Stepwise changes to a minibinder against biotin carboxyl carrier protein

The target is the biotin carboxyl carrier protein of acetyl-CoA carboxylase from Myxococcia.

Target sequence: MVVRAPTSGRLYRKPGPDRPPFVEVGSVVEPGATLCLLEVMKTFHRVAYGGDGLPARARVVAFLVDDEADVDAGDPIVQVEPA

Starting binder sequence: SSEEDAEFEFKVSRLRELMDEAKANGGSEEDLEDIAKMARSIIEQHPDRADIVLRIVRRFLNQ

Predicted complex (target, then binder):
Amino acid sequence: MVVRAPTSGRLYRKPGPDRPPFVEVGSVVEPGATLCLLEVMKTFHRVAYGGDGLPARARVVAFLVDDEADVDAGDPIVQVEPA
Amino acid sequence: SSEEDAEFEFKVSRLRELMDEAKANGGSEEDLEDIAKMARSIIEQHPDRADIVLRIVRRFLNQ
């Protein structure tokens, strides 16, 4: 099961270079949990866990993109499994 | 919250990077529009800290 990028942009997994990521592998997430930030045309979009086809409670299995990577809309960004 | 504080600080650091780039490039109209767009986005998402963002922008424009 994958969470996909809602828009194209630059993806930030961390709120800063010396800060822990918003979520880590093994984190349990529920709808509304911040997974990452996207910078889109100089605006910020918070990417929250949730949506159709995703479990109500999930465990993060893997990050599928590197911090500061450019992504396209629909790209897989986080792999999850039912928790 | 500590997470909201970290997000705000990160967004301000990105805004300052745009300002530094604009200074290096001579302050083109496109650069100034990008700065204004990012500042508005930060204010919309952190309305309780709008005064901080506006002060940063005002200081930049007075240089």
């Amino acid at each position: 099961m994958v969470v996909r990028a809602p828009t194209s942009g630059r993806l930030y997994r961390k709120p800063g270079p010396d800060r822990p990521p918003f979520v880590e592998v093994g984190s349990v997430v529920e709808p509304g949990a911040t997974l990452c930030l996207l910078e889109v045309m100089k605006t910020f979009h918070r990417v929250a866990y949730g949506g159709d086809g995703l479990p109500a409670r999930a465990r993060v299995v893997a990050f599928l993109v590197d911090d500061e990577a450019d992504v396209d809309a629909g790209d897989p960004i986080v792999q999850v499994e039912p928790a | 919250s500590s997470e909201e504080d970290a997000e705000f600080e990160f967004k301000v650091s990105r805004l300052r990077e745009l300002m530094d780039e604009a200074k290096a490039n001579g302050g083109s109209e496109e650069d100034l529009e990008d700065i204004a767009k990012m500042a508005r986005s930060i204010i919309e998402q952190h309305p309780d800290r709008a005064d901080i963002v506006l002060r940063i922008v005002r200081r930049f424009l007075n240089q």

All structures and binding outcomes here are computed predictions, and none is measured.

Step 1 changes the binder's lysine 11 to methionine in helix 1, and lysine 37 to arginine and glutamine 45 to leucine in helix 2. Lys11 and Gln45 touch target Phe44, Gln45 also hydrogen-bonding to its backbone, while Lys37 meets target Thr43. Per the modelling, the set appears to boost binding greatly, and it becomes the baseline. Met11 lies against target Leu37 and Phe44, and Leu45 against target Phe44 and Arg46, with a backbone hydrogen bond to the latter. Arg37 only grazes the target. Surrounding the phenylalanine with nonpolar side chains probably helps, though no change is isolated.

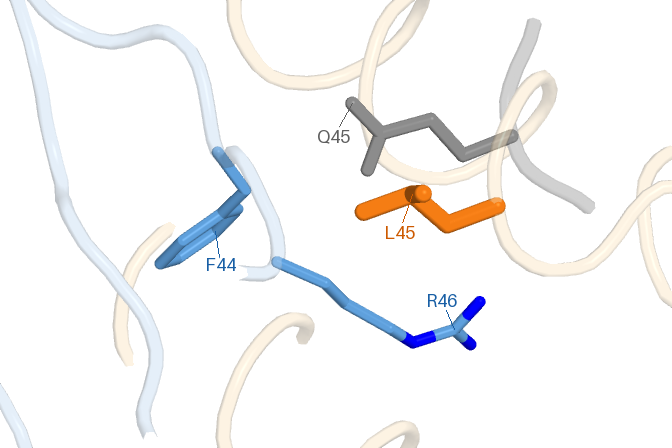
Glutamine 45 to leucine, with the old side chain gray, the new one orange, and target Phe44 and Arg46 blue. Here and below, any dashes link polar atoms that lie close in one sampled model; the description keeps to bonds found in a majority of the models.

Step 2 changes glutamate 9 to valine, phenylalanine 10 to tyrosine and aspartate 34 to asparagine. In the baseline, Glu9 has no lasting contact, Phe10 sits among target Tyr12, Pro15, Gly16 and Leu37, and Asp34 meets target Lys42. The thing to know about this trio is that it sharply weakens the predicted interaction. Tyr10 trades target Leu37 for Pro17, Asn34 keeps its contact, and Val9 makes none. The added hydroxyl may suit this largely nonpolar site poorly.

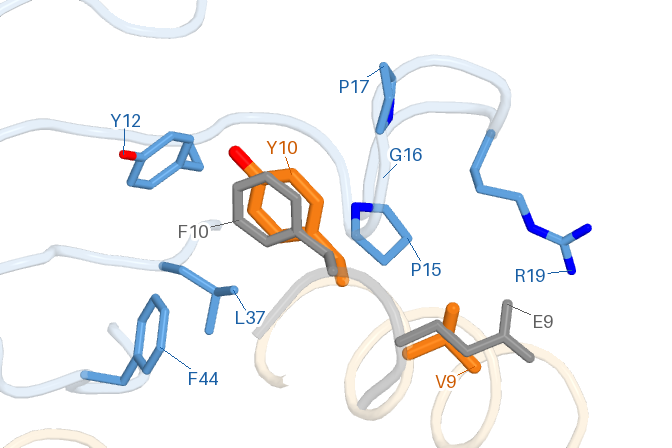
Phenylalanine 10 to tyrosine and glutamate 9 to valine, with target Tyr12, Pro15, Pro17 and Leu37.

Step 3 changes glutamate 3 to serine, glutamate 7 to aspartate and leucine 45 to valine. Glu3 brushes target Pro15 and Phe22, Glu7 touches target Leu37 and salt-bridges to Arg46, and Leu45 covers target Phe44 and Arg46. When it comes to these changes, predicted binding gets much worse. Asp7 meets target Phe22 and loses the salt bridge, Val45 keeps only target Arg46, and Ser3 stays marginal. The shorter side chains at 7 and 45 likely lack the necessary reach.

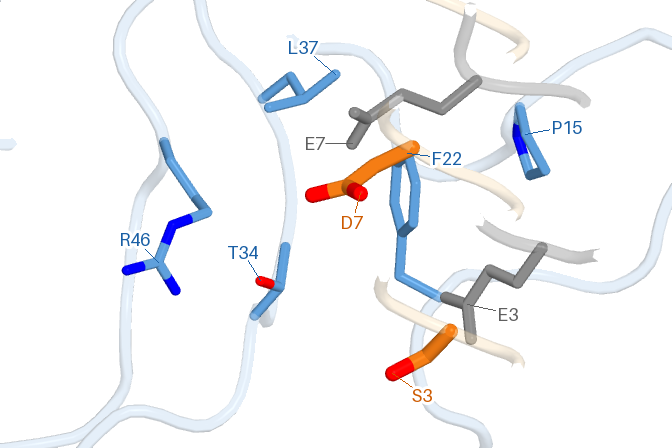
Glutamate 7 to aspartate and glutamate 3 to serine, with target Pro15, Phe22, Leu37 and Arg46.

Step 4 changes arginine 40 to glycine in helix 2 and leucine 54 to glutamate in helix 3. Neither old residue holds a target contact. For this binder, the pair is predicted to be about binding-neutral, and the baseline stands. Both new residues also stay off the interface, which probably explains the tolerance.

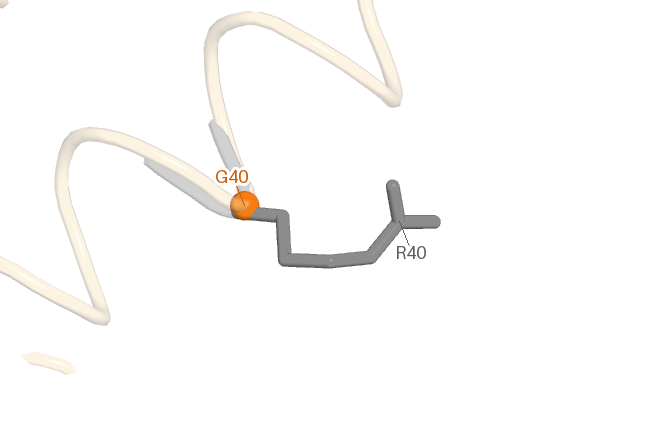
Arginine 40 to glycine, with no target residue near enough to draw.

Step 5 changes leucine 18 to alanine and aspartate 34 to tyrosine. Both old residues rest against target Lys42. Per the calculation, the pair appears to compromise binding severely. Tyr34 still meets that lysine, but Ala18 does not, and binder Ser41 stops resting against target Phe44. Alanine is likely too short to cover the lysine's hydrocarbon stem, though the bulk or lost charge at 34 could also matter.

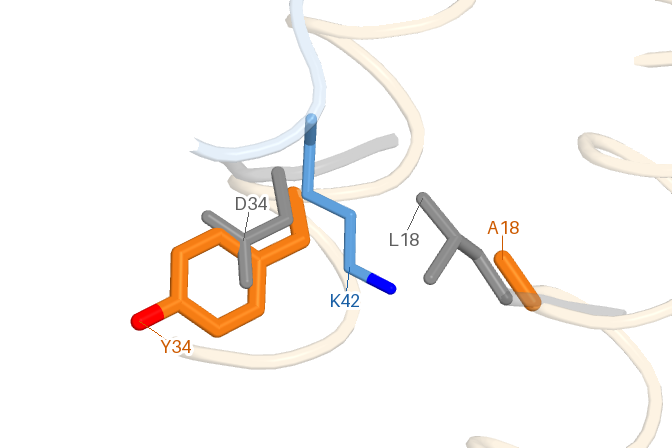
Aspartate 34 to tyrosine and leucine 18 to alanine, with target Lys42.

Step 6 changes glutamate 3 to lysine, methionine 11 to phenylalanine and aspartate 34 to glutamate. Glu3 skims target Pro15 and Phe22, Met11 spans target Leu37 and Phe44, and Asp34 touches target Lys42. The thing to know about this set is that it weakens the modelled interaction. Phe11 and Glu34 keep the same partners, and Lys3 hydrogen-bonds to the backbone of target Phe22, but binder Met38 loses target Glu39. A rigid ring may fit less well than flexible methionine, although the contacts do not settle the cause.

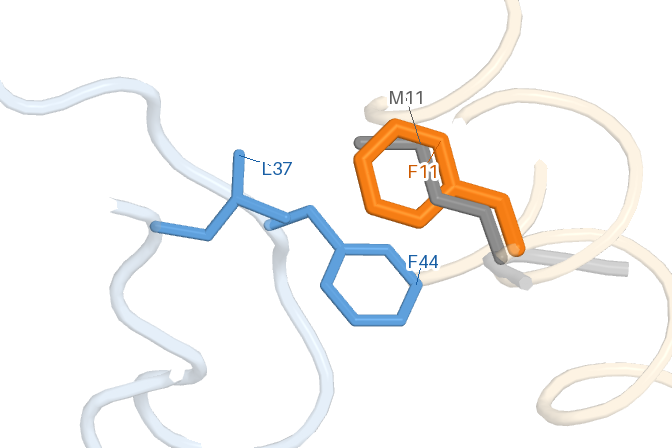
Methionine 11 to phenylalanine, with target Leu37 and Phe44.

Step 7 changes glutamate 3 to proline and alanine 6 to glutamine. Glu3 lightly touches target Pro15 and Phe22, and Ala6 lies against target Pro15 and Arg19. With this pair, predicted binding stays about where it was, and neither change is kept. Pro3 makes no lasting contact, while Gln6 retains both partners, suggesting spare room at this edge.

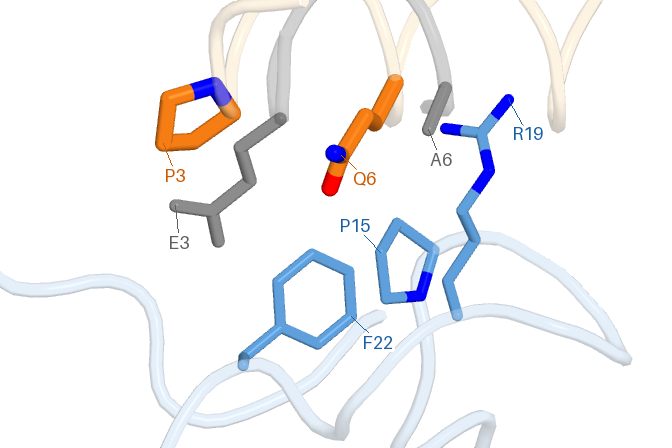
Alanine 6 to glutamine and glutamate 3 to proline, with target Pro15, Arg19 and Phe22.

Step 8 changes serine 2 to glutamine and glutamate 3 to arginine. Ser2 grazes target Arg19, as Glu3 does target Pro15 and Phe22. For this binder, the changes are computed to be roughly neutral and are not carried forward. Gln2 sits free, while Arg3 leans on target Pro15 and hydrogen-bonds to the backbone of target Pro21. Such a peripheral bond may gain little over bonding to water.

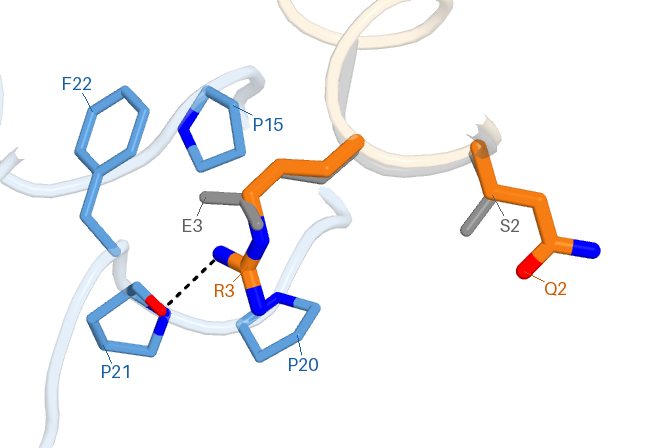
Glutamate 3 to arginine and serine 2 to glutamine, with target Pro15, Pro20, Pro21 and Phe22.

Step 9 changes the same lightly engaged residues, serine 2 to arginine and glutamate 3 to asparagine. Per the prediction, the pair appears to be neutral, so the baseline stays. Arg2 finds no partner and Asn3 just brushes target Phe22. Binder Ala6 loses target Arg19 and binder Phe10 loses target Gly16, which suggests those contacts contribute little.

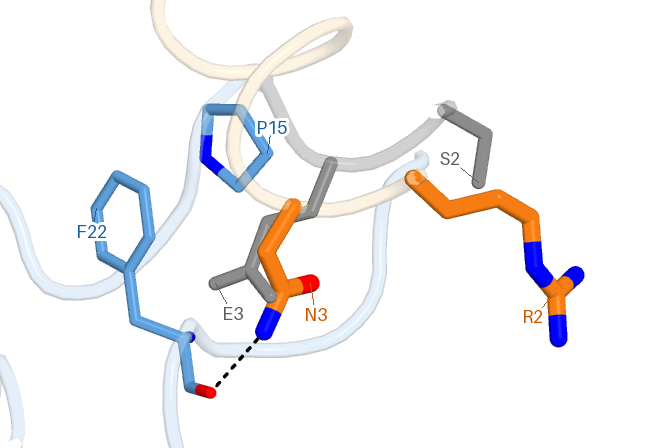
Glutamate 3 to asparagine and serine 2 to arginine, with target Pro15 and Phe22.

Step 10 changes glutamate 7 to aspartate, arginine 14 to glutamate and methionine 38 to tyrosine. Glu7 and Arg14 form salt bridges with target Arg46 and Glu39, respectively, and Met38 nestles among target Glu39, Lys42 and Phe44. The thing to know about this combination is that it greatly weakens the predicted interaction. The variant cannot be placed reliably on the target, so its contacts are unknown. Plausibly, Glu14 repels target Glu39, Asp7 falls short and Tyr38 crowds its site.

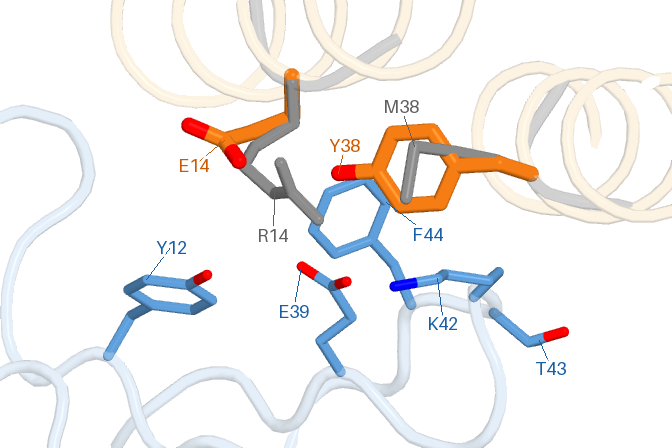
Methionine 38 to tyrosine and arginine 14 to glutamate, laid onto the baseline pose, with target Tyr12, Glu39, Lys42 and Phe44.

Step 11 changes methionine 11 to tyrosine, arginine 37 to tryptophan and methionine 38 to glutamate. Both methionines touch target Phe44, and Arg37 skims target Met41, Lys42 and Thr43. When it comes to this set, predicted binding gets far worse. No dependable binding arrangement emerges. Glu38 would bring negative charge beside target Glu39, a possible cause, but either new ring could also interfere.

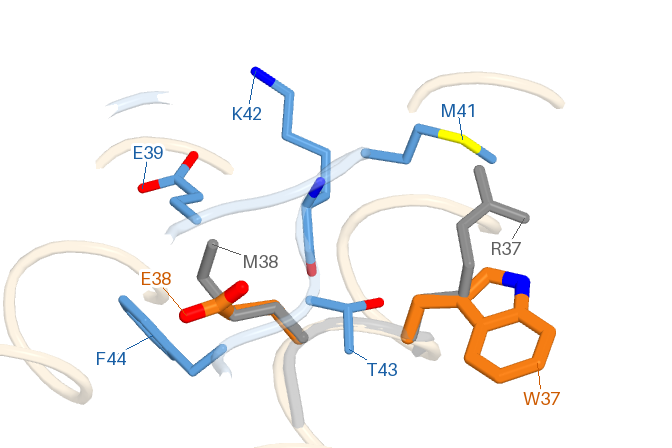
Arginine 37 to tryptophan and methionine 38 to glutamate, laid onto the baseline pose, with target Glu39 and Met41 through Phe44.

Step 12 changes leucine 18 to arginine, arginine 37 to alanine and alanine 39 to valine. Leu18 rests on target Lys42, Arg37 grazes the same region, and Ala39 is off the interface. For this binder, the trio is expected to hinder binding badly. Arg18 puts positive charge near target Lys42, Ala37 stays marginal and Val39 makes no contact. Charge repulsion in place of a nonpolar contact is a likely reason.

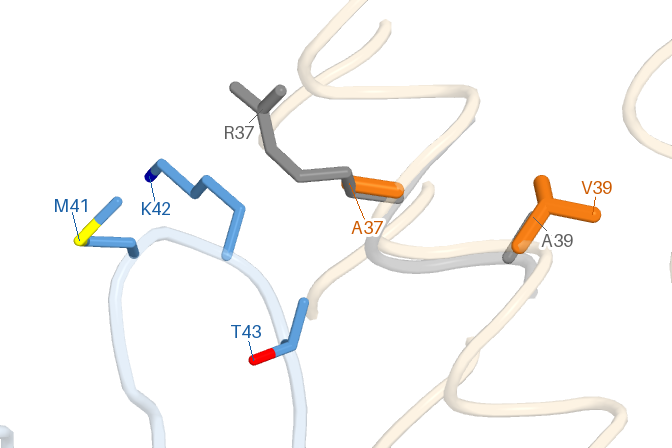
Arginine 37 to alanine and alanine 39 to valine, with target Met41, Lys42 and Thr43.

Step 13 changes aspartate 34 to glutamine and leucine 45 back to glutamine. Asp34 meets target Lys42, and Leu45 covers target Phe44 and Arg46. Per the modelling, the pair appears to compromise binding heavily. Gln34 keeps its partner, while Gln45 hydrogen-bonds to target Arg46 and the Phe44 backbone. These polar bonds seem a poor substitute for leucine's nonpolar cover, though losing the charge at 34 may contribute.

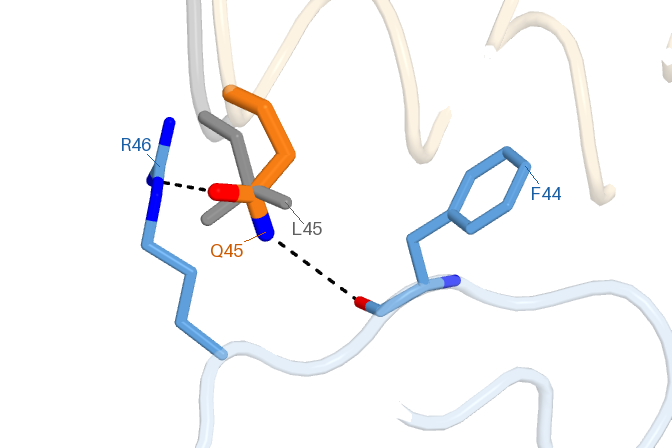
Leucine 45 to glutamine, with target Phe44 and Arg46.

Step 14 changes phenylalanine 10 to tyrosine and methionine 38 to lysine. Phe10 touches target Tyr12, Pro15, Gly16 and Leu37, and Met38 touches target Glu39, Lys42 and Phe44. The thing to know about this pair is that it strongly weakens the computed interaction. The binder's placement is too uncertain to assign contacts. Both changes add polarity where nonpolar side chains probably fit best.

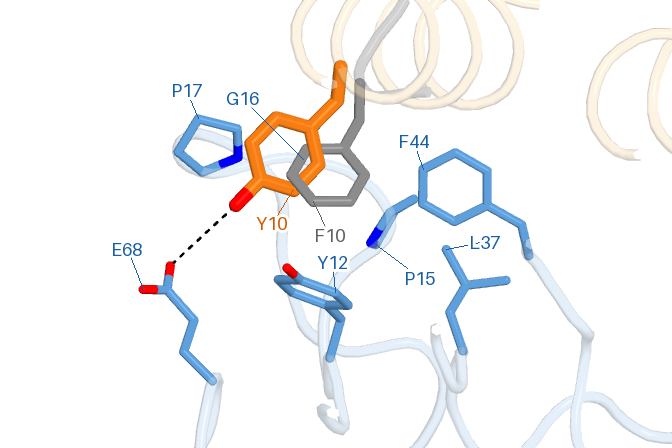
Phenylalanine 10 to tyrosine, with target Tyr12, Pro15, Gly16 and Leu37.

Step 15 changes glutamate 3 to phenylalanine, methionine 11 to isoleucine and, in a loop, histidine 46 to glutamine. Met11 spans target Leu37 and Phe44, while Glu3 and His46 make only glancing contacts. With these changes, predicted binding gets worse. Phe3 settles against target Phe22 and Gln46 stays marginal, but Ile11 misses target Leu37. Branched isoleucine may lack methionine's reach.

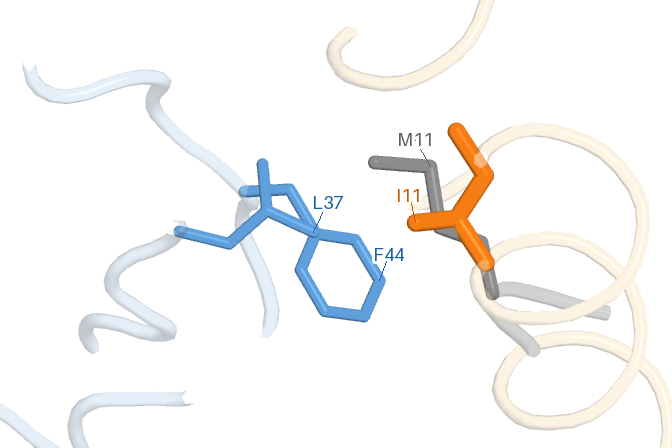
Methionine 11 to isoleucine, with target Leu37 and Phe44.

Step 16 changes glutamate 44 to arginine in helix 2 and aspartate 51 to alanine in helix 3. Neither old residue has a lasting target contact. For this binder, the pair is predicted to help binding, and it becomes the baseline. Binder Arg44 hydrogen-bonds to the backbone of target Phe44, binder Glu3 settles against target Phe22, and Ala51 stays clear. Arginine's long reach to the target strand is a plausible reason, although it is not tested alone.

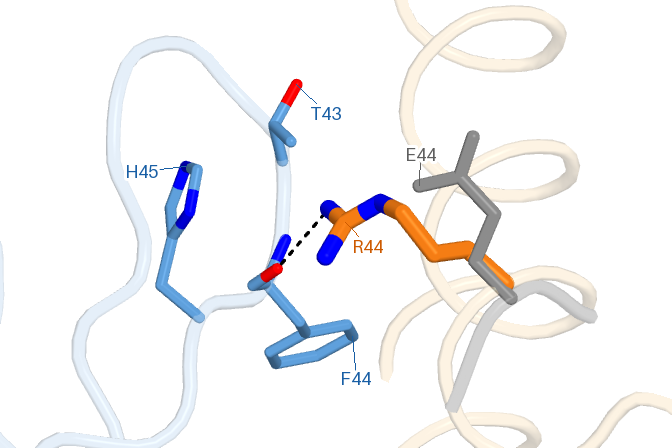
Glutamate 44 to arginine, with target Thr43, Phe44 and His45.

Step 17 changes glutamate 4 to alanine and leucine 18 to valine. Glu4 is off the interface, and Leu18 touches target Lys42. Per the calculation, the pair appears to be neutral, and it is not kept. Ala4 makes no contact and Val18 still reaches the lysine, so a somewhat smaller nonpolar side chain seems sufficient.

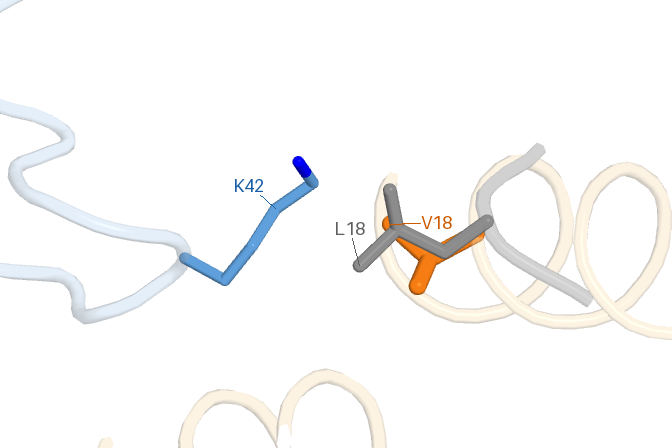
Leucine 18 to valine, with target Lys42.

Step 18 changes lysine 23 to arginine, aspartate 31 to serine and alanine 36 to glycine. None of the old residues engages the target. When it comes to this trio, predicted binding stays about where it was, and the baseline holds. The replacements also make no contacts, probably the reason they matter little.

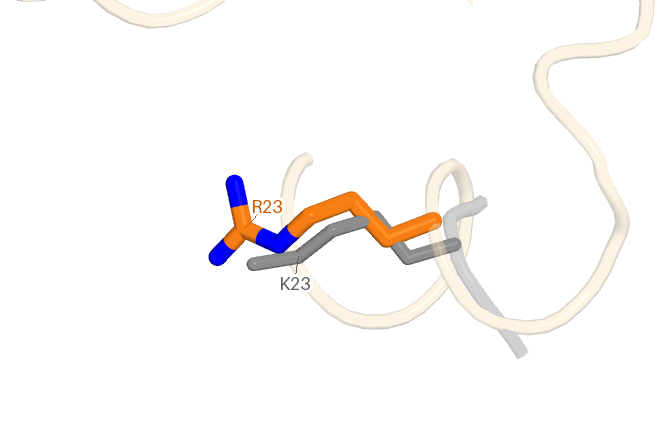
Lysine 23 to arginine, with no target residue near enough to draw.

The best design is the one from step 16, predicted to bind far better than the start through a confidently modelled interface. It carries Met11, Arg37 and Leu45 from step 1, plus Arg44 and Ala51.

Final binder sequence: SSEEDAEFEFMVSRLRELMDEAKANGGSEEDLEDIARMARSIIRLHPDRAAIVLRIVRRFLNQ

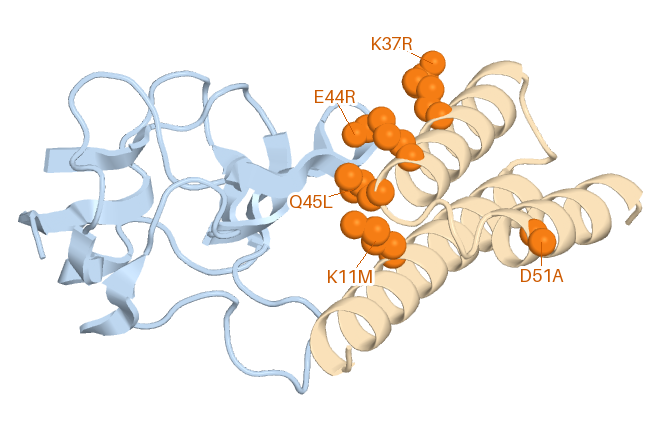
The final complex, with the target pale blue, the binder pale orange and side chains that differ from the start as orange spheres.

The predictions favor a binder that surrounds target Phe44 and Leu37 with nonpolar side chains: phenylalanine at 10, flexible methionines at 11 and 38, leucine at 45, and isoleucine at 42, which is never varied. Around this core they favor binder Glu7 and Arg14 paired with target Arg46 and Glu39, and leucine or valine at 18 with aspartate at 34 beside target Lys42. Binder Arg37, Ser41 and Arg44 supply hydrogen bonds to the target backbone at Met41 and Phe44. Binder positions 2, 3 and 6 tolerate some variation.

Because the changes come in groups, what to avoid is inferred. The predictions disfavor shorter side chains at binder positions 7 and 45, added polarity at 10 or 45, rings or isoleucine at 11, negative charge at 14, alanine or positive charge at 18, and a charged or bulky residue at 38.